User: Here is a 76-residue minibinder designed against an NAD(+) diphosphatase from Secundilactobacillus. How does it sit on the target?

Target: MAVWYHNNQYCGRCGHLYEPGAGERKLVCPNCGQELFPRISPAIIVAVKRHDQILLTKYAKGYDRFALIAGFVEIGETIEGTVRREVYEETGLEVTNLQYFKSQPWGFSQSILMGFFADLANGDTYDTDDYKSDPDELAVAKWFDRDTIPTDDNNLSLTKTMISAFRTGEVQ

Starting design: QHEELERRLMERVIRILEEHEKISWEQLGKLIDIIEELAKNGFKEALAEAKQLVANKIAGNPKLLIIFLTQTPGFQ

Modelled complex:
């Protein structure tokens, strides 16, 4: 919270110095009455499933970590809309059966990351290699069988937690 | 020796951030490696500071930022 107060010293409406609001975590402009509350930026991370396979992504050459598709919610989007948009933008795939898994807050960036599993829509009609990758965002997206997932028993991140949950059968 | 390791890890983070105007995917991977080492050694305050420094540096690139957040430890 101290960082938030420091980064929001002046009213964006009229330029006067904010004062702390009484009884709540807020700033109040003494000149125009504008109130500013701390805001949380919602984001999603999604693991796409097809039968007993999970889609893992690997970004540009030189970044040797497997990832899951993720992105921030944009103005006017539903959370499920963000999940579908990010999957489509990154891979050209469509998904269904979105299931919330777990969330992870980051106070330093005022963000909340919400984890989902989703099924590939029309999975029986898609070939394994029949998808699009944005070369500026993803180098590769590949399907891994549940038993062939590159293992890393370090569950310090939500990415690794979600991959582990699929690998071990916690999420089928 | 423990305090010296913490100091050296933080110096590596700062050096990468200062030596590059923009952080590449390769440099992001190196930063995440250092952050995992800070976490493994229980350097909680240094870990929080490093995460904030990296996040501030890459905030202008939403994809780098979101991947960084997904790949690093959350609150414990």

Reply: Every structure and binding outcome here is computed, not measured. Binder helix 2 lies along a target loop, with W25, L28 and I32 against target Y63, while its D33 and E36 form salt bridges with target R65. In binder helix 4, L65 and I66 meet target F72, L69 meets target W106, and T70 rests on target I45 and L113. Binder K63 pairs with target E86 and E90.

User: Can K63→R + T70→A + T72→A in the binder be regarded as beneficial for engaging the target?

Reply: Yes, it is predicted to be beneficial, and all three replacements carry forward as the best design so far. Binder R63 keeps only the salt bridge to target E90. Binder A70 gives up side-chain packing but retains its backbone hydrogen bonds to target T159, and binder A72 settles against target W106. Smaller side chains may let the helix seat better, since binder Q71 gains contacts with target Y63 and T159.

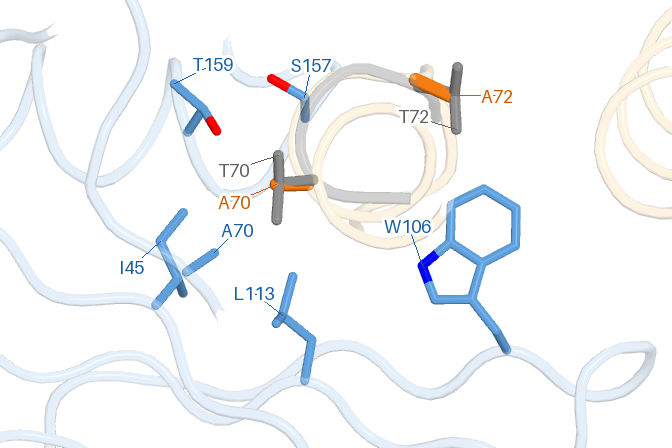
T70→A and T72→A near target I45, W106, L113 and T159, with old side chains gray, new ones orange and target residues blue. These views use one predicted model apiece and draw its polar contacts as dashes; the description keeps to bonds found in a majority of the models.

User: Does E26→A + I32→L + E36→Q improve binding over the best design so far?

Reply: No, it is predicted to be roughly neutral, so it is not kept. Binder A26 and L32 preserve their predecessors' contacts. Uncharged Q36 loses the salt bridges to target R65 and K160, suggesting they are dispensable.

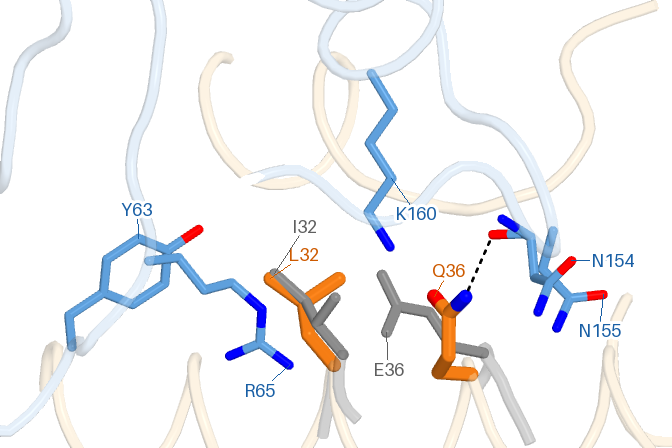
I32→L and E36→Q beside target Y63, R65 and K160.

User: Would you expect W25→M + K40→T + I66→L to destabilise the complex?

Reply: No, predicted stability stays about the same, and the best design so far stands. Binder M25 still covers target Y59 and Y63, though T40 largely withdraws from target L156. Binder L66, as large and hydrophobic as isoleucine, occupies the same patch on target A70, G71 and F72.

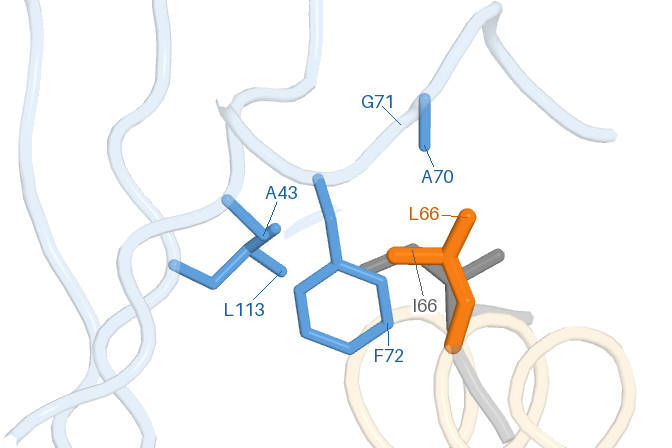
I66→L against target A70, G71 and F72.

User: Describe the change in predicted affinity from G29→F + L65→A + A72→V.

Reply: Predicted affinity falls. Binder A65 and V72 keep their partners, and F29 adds packing on target Y59, Y63 and R65. However, binder W25 and L28 lose target Y63. A ring in place of glycine may wedge helix 2 away from the loop.

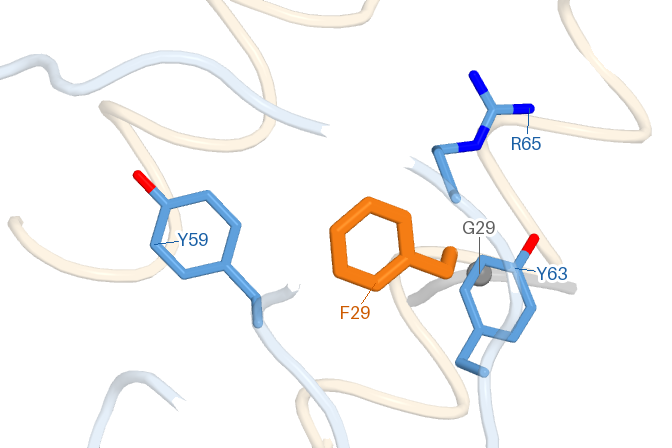
G29→F among target Y59, Y63 and R65.

User: Does D33→Y + E36→D + F75→L give the target a stronger partner than the best design so far?

Reply: No, an equivalent one in the prediction, so it is set aside. Binder Y33 loses the salt bridge to target R65, while the shorter acid D36 still reaches target R65 and K160. In the binder's tail, L75 packs less widely than phenylalanine but keeps the backbone hydrogen bond to target L156.

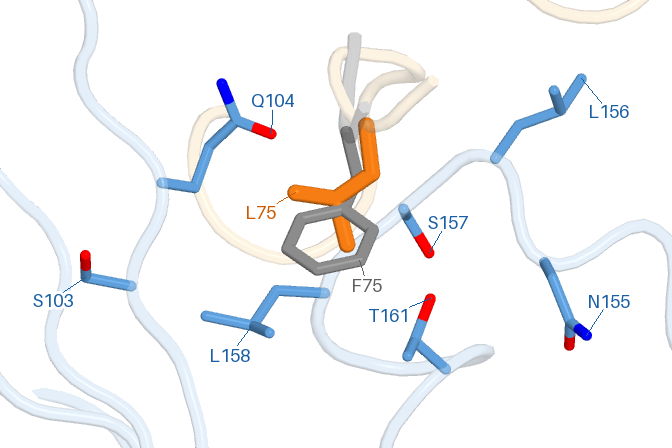
F75→L near target Q104, L156 and L158.

User: How does Q71→V + G74→P + F75→D change predicted affinity?

Reply: It probably leaves it unchanged, and the mutant is not retained. Binder V71 cannot make glutamine's side-chain hydrogen bonds to the target loop, P74 trades a backbone hydrogen bond for packing on target L156, and D75 has no lasting contact. These interactions apparently matter less than their extent suggests.

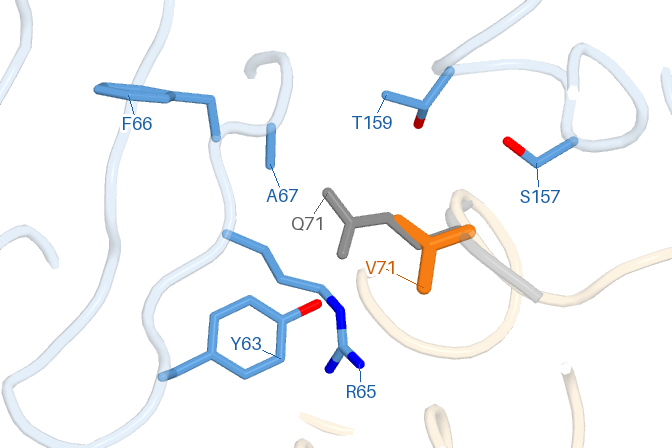
Q71→V near target Y63, R65, F66 and T159.

User: Can G29→A + E36→M + K51→D be considered beneficial?

Reply: No, it is predicted to be strongly detrimental. Binder A29 presses on target Y63, I32 loses target R65, and M36 forms no salt bridges. In binder helix 3, D51 sits on target F108, whereas lysine lay on target W106. Crowding at position 29 or a carboxylate against an aromatic face could be responsible.

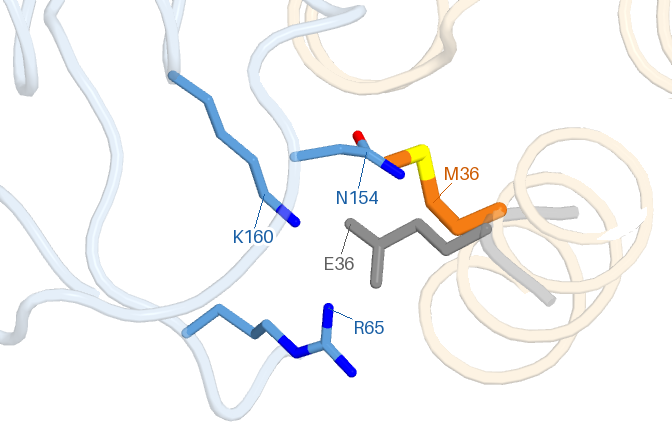
E36→M near target R65, N154 and K160.

User: Does E36→M + I67→A + F75→P improve binding?

Reply: No, it is modelled as roughly neutral and is not adopted. Binder M36 swaps salt bridges for packing on target L156, A67 keeps target Y59 but loses Y63, and P75 only grazes target Q104. Since E36→M is tolerated here, the previous mutant's loss more likely involves G29→A or K51→D.

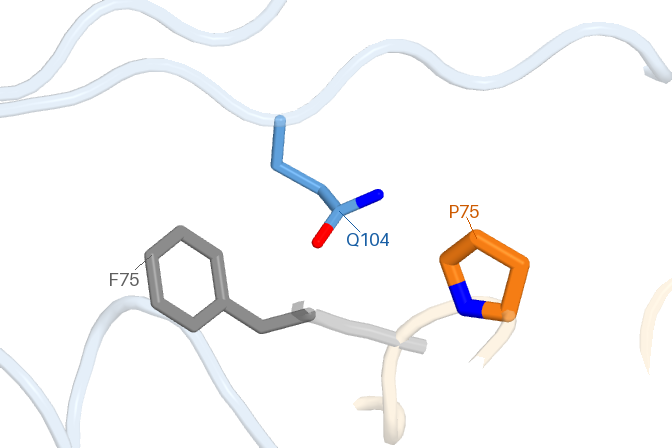
F75→P near target Q104, with the old binder overlaid on the new pose.

User: Would you expect I32→Y + Q52→W + F75→N to destabilise the complex?

Reply: Yes, the complex is predicted to be destabilised. Binder Y32 keeps target R65 but loses Y63, W52 gains packing on target F108, and N75 comes away from the target. Binder E36 also ends up near the like-charged target D152. Other mutants tolerate losing F75's contacts, so the new bulky rings are likelier causes.

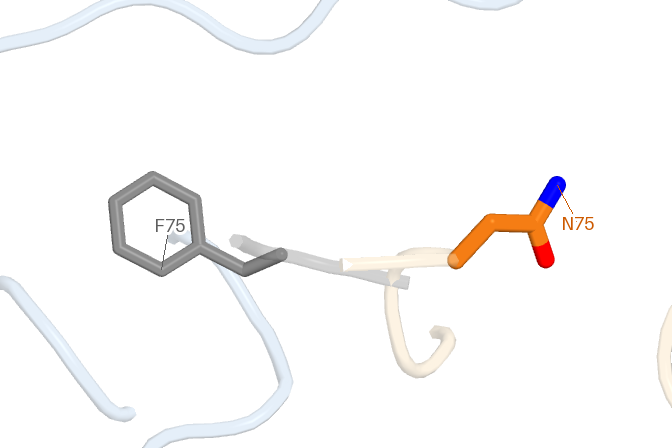
F75→N with the old binder overlaid on the new pose, and no target residue close enough to draw.

User: What happens to predicted affinity with I32→L + D33→V + F75→I?

Reply: It holds steady, leaving the best design so far in place. Binder L32 again fits against target Y63 and R65. Binder V33 gives up the salt bridge to target R65, and I75 sheds most of the phenylalanine's contacts, with little apparent net cost.

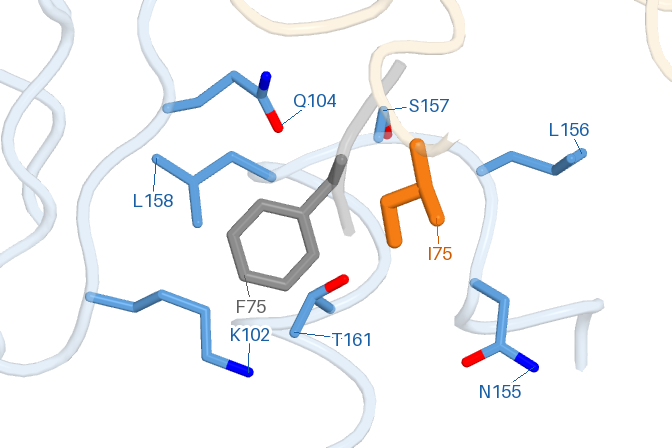
F75→I near target K102, Q104 and L156.

User: Is D33→W + E36→W + R63→N a stronger partner for the target?

Reply: No, it is predicted to be a weaker one. All three positions lose their salt bridges, although binder W36 packs on target N154, L156 and K160. Binder W25, L28 and I32 also lose loop contacts. Positions 33 and 36 can each go uncharged in other mutants, so the cause may be tryptophan's bulk, the missing arginine or the combined loss of charge pairs.

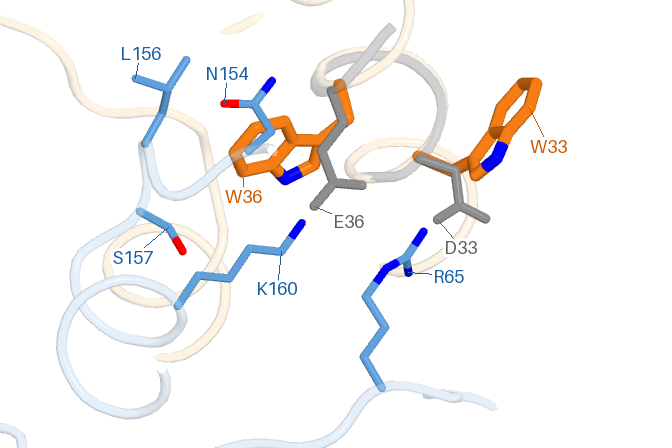
D33→W and E36→W near target R65, N154, L156 and K160.

User: How does L65→V + I66→V + A70→V affect predicted affinity?

Reply: It probably lowers it. Binder V65 and V66 keep their partners, and V70 adds packing on target I45, A70 and L113, so lost contacts do not explain it. Valine is branched near the backbone, like the original T70, and may fit that site poorly. It also favors helices less than alanine or leucine does.

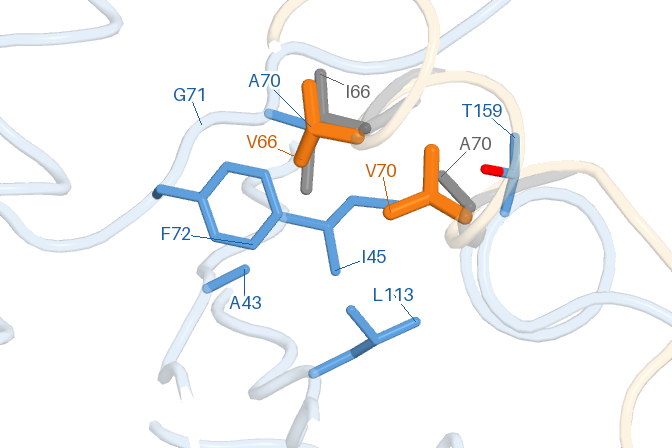
A70→V and I66→V against target I45, A70, G71, F72 and L113.

User: Can I66→K + Q71→Y + F75→L be regarded as beneficial?

Reply: No, it is predicted to be detrimental, and the pose shifts. Binder K66 leaves its hydrophobic patch for salt bridges with target E86, E89 and E90, close to the like-charged target R85. Binder Y71 spreads over the target loop, L75 moves to target W106 and G107, and W25 and L28 lose target Y63. The new charge pairs seemingly fail to replace the original packing.

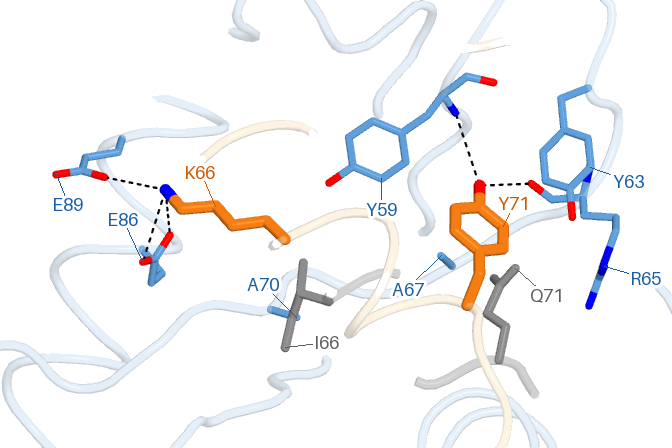
Q71→Y and I66→K near target Y59, Y63, R65, E86 and E89.

User: Does W25→L + E36→W + L69→W improve binding?

Reply: No, it makes predicted binding much worse. Binder L25 keeps target Y63 but loses Y59 and A60, and W36 exchanges salt bridges for packing. Binder W69 pushes beyond target W106 toward S111, I112 and L113, while L65 loses target F72. The large ring may overfill this site and displace its neighbours.

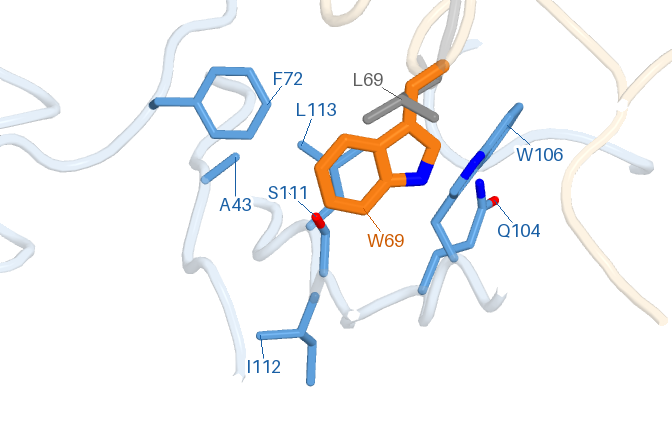
L69→W among target F72, W106, S111 and L113.

User: Would you expect E36→F + P62→N + A70→F to destabilise the complex?

Reply: Yes, the prediction is severe destabilisation. Binder F36 loses the salt bridges, and N62 moves onto target F72. Binder F70 reaches target A43, I44, I45 and L113, while Q71 and F75 lose contacts. Along with the threonine and valine variants, this suggests little room at binder position 70.

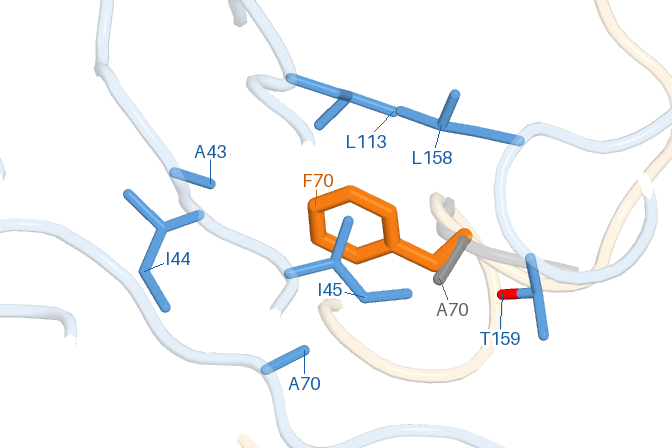
A70→F among target A43, I44, I45, L113 and L158.

User: Describe the change in predicted affinity from I32→W + P73→V + G74→S.

Reply: Predicted affinity falls sharply. Binder W32 loses target Y63, as tyrosine did. Binder V73 still touches target L156, but S74 and F75 lose their backbone hydrogen bonds to it. The tail tolerates other changes, so the ring at 32 is a suspect, though losing the rigid P73 may contribute.

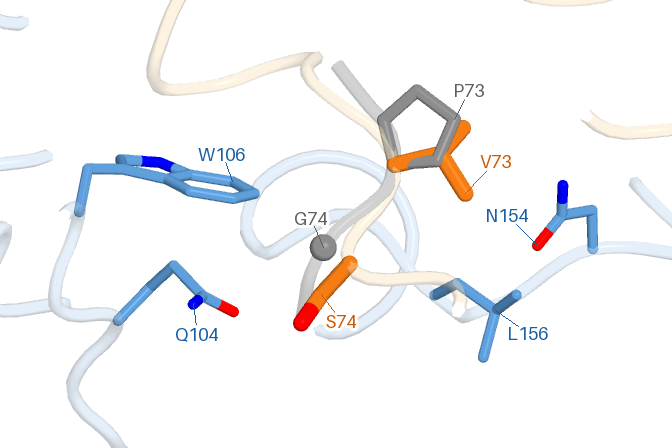
P73→V and G74→S near target Q104, W106 and L156.

User: Does E26→P + A55→G + L65→M give the target a stronger partner?

Reply: Yes, a stronger one in the prediction, and it becomes the best design so far. Binder P26 keeps the contact with target G62. Binder G55 draws back from target F108, while the longer, flexible M65 spans target F72 and F108. Binder F68 also gains target F108, and L69 gains target F72. Removing a methyl group may make room for this hydrophobic cluster, but no replacement is tested alone.

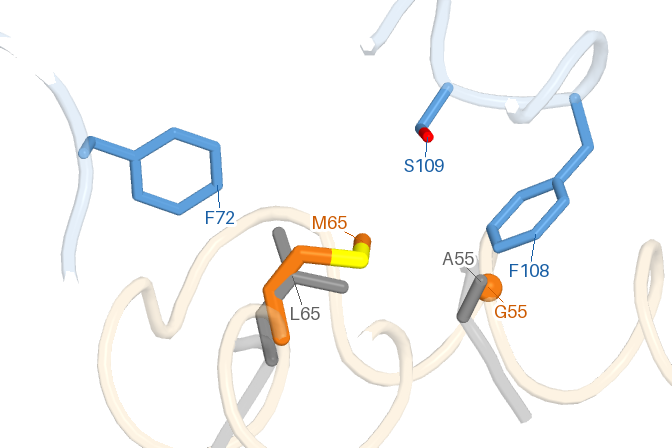
L65→M and A55→G near target F72, F108 and S109.

User: How does G29→A + E36→D + L69→Q change predicted affinity relative to that design?

Reply: It probably lowers it greatly. Binder D36 keeps the salt bridges. Polar Q69 hydrogen-bonds to target S111 but loses target F72 and F108. Binder A29 again meets target Y63, while W25 and I32 lose it. Since E36→D is tolerated elsewhere, crowding at 29 and polarity at 69 are the likelier causes.

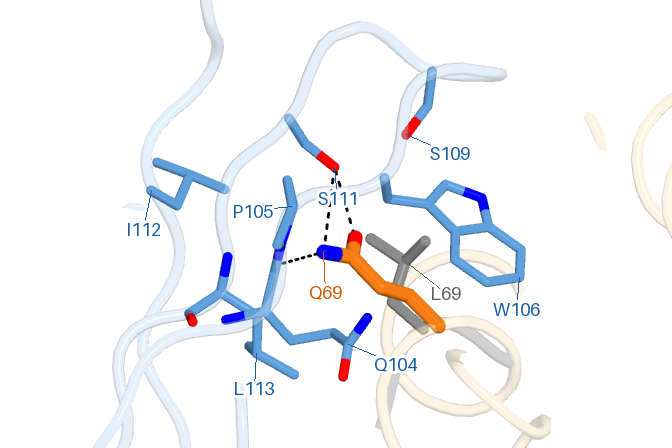
L69→Q near target W106, S111 and L113.

User: Which design is best overall, and what does this target want?

Reply: The best predicted design carries E26→P + A55→G + K63→R + L65→M + T70→A + T72→A, and its modelled interface is confident.

Final design: QHEELERRLMERVIRILEEHEKISWPQLGKLIDIIEELAKNGFKEALAEAKQLVGNKIAGNPRLMIIFLAQAPGFQ

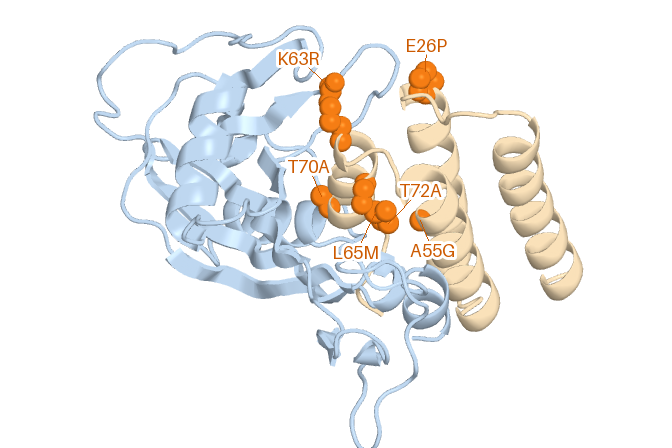
The whole final complex, with the target pale blue, the binder pale orange and side chains that differ from the start as orange spheres.

Every mutant combines replacements, so preferences at single positions are inferences. In binder helix 4, the predictions favor medium-sized hydrophobic side chains against target F72, W106 and F108: methionine at 65, isoleucine or leucine at 66, and leucine at 69. They favor small alanine at binder position 70, whose backbone hydrogen-bonds to target T159.

In binder helix 2, they favor a close fit around target Y63, with tryptophan or methionine at 25, glycine at 29, and isoleucine or leucine at 32. The salt bridges from binder 33 and 36 and the side chain at 75 appear more negotiable.

The predictions argue against any side chain at binder position 29, aromatic rings at 32, 36, 69 or 70, and polar or charged residues at 66 or 69. Added contacts tend not to help when they come at the expense of neighbouring packing.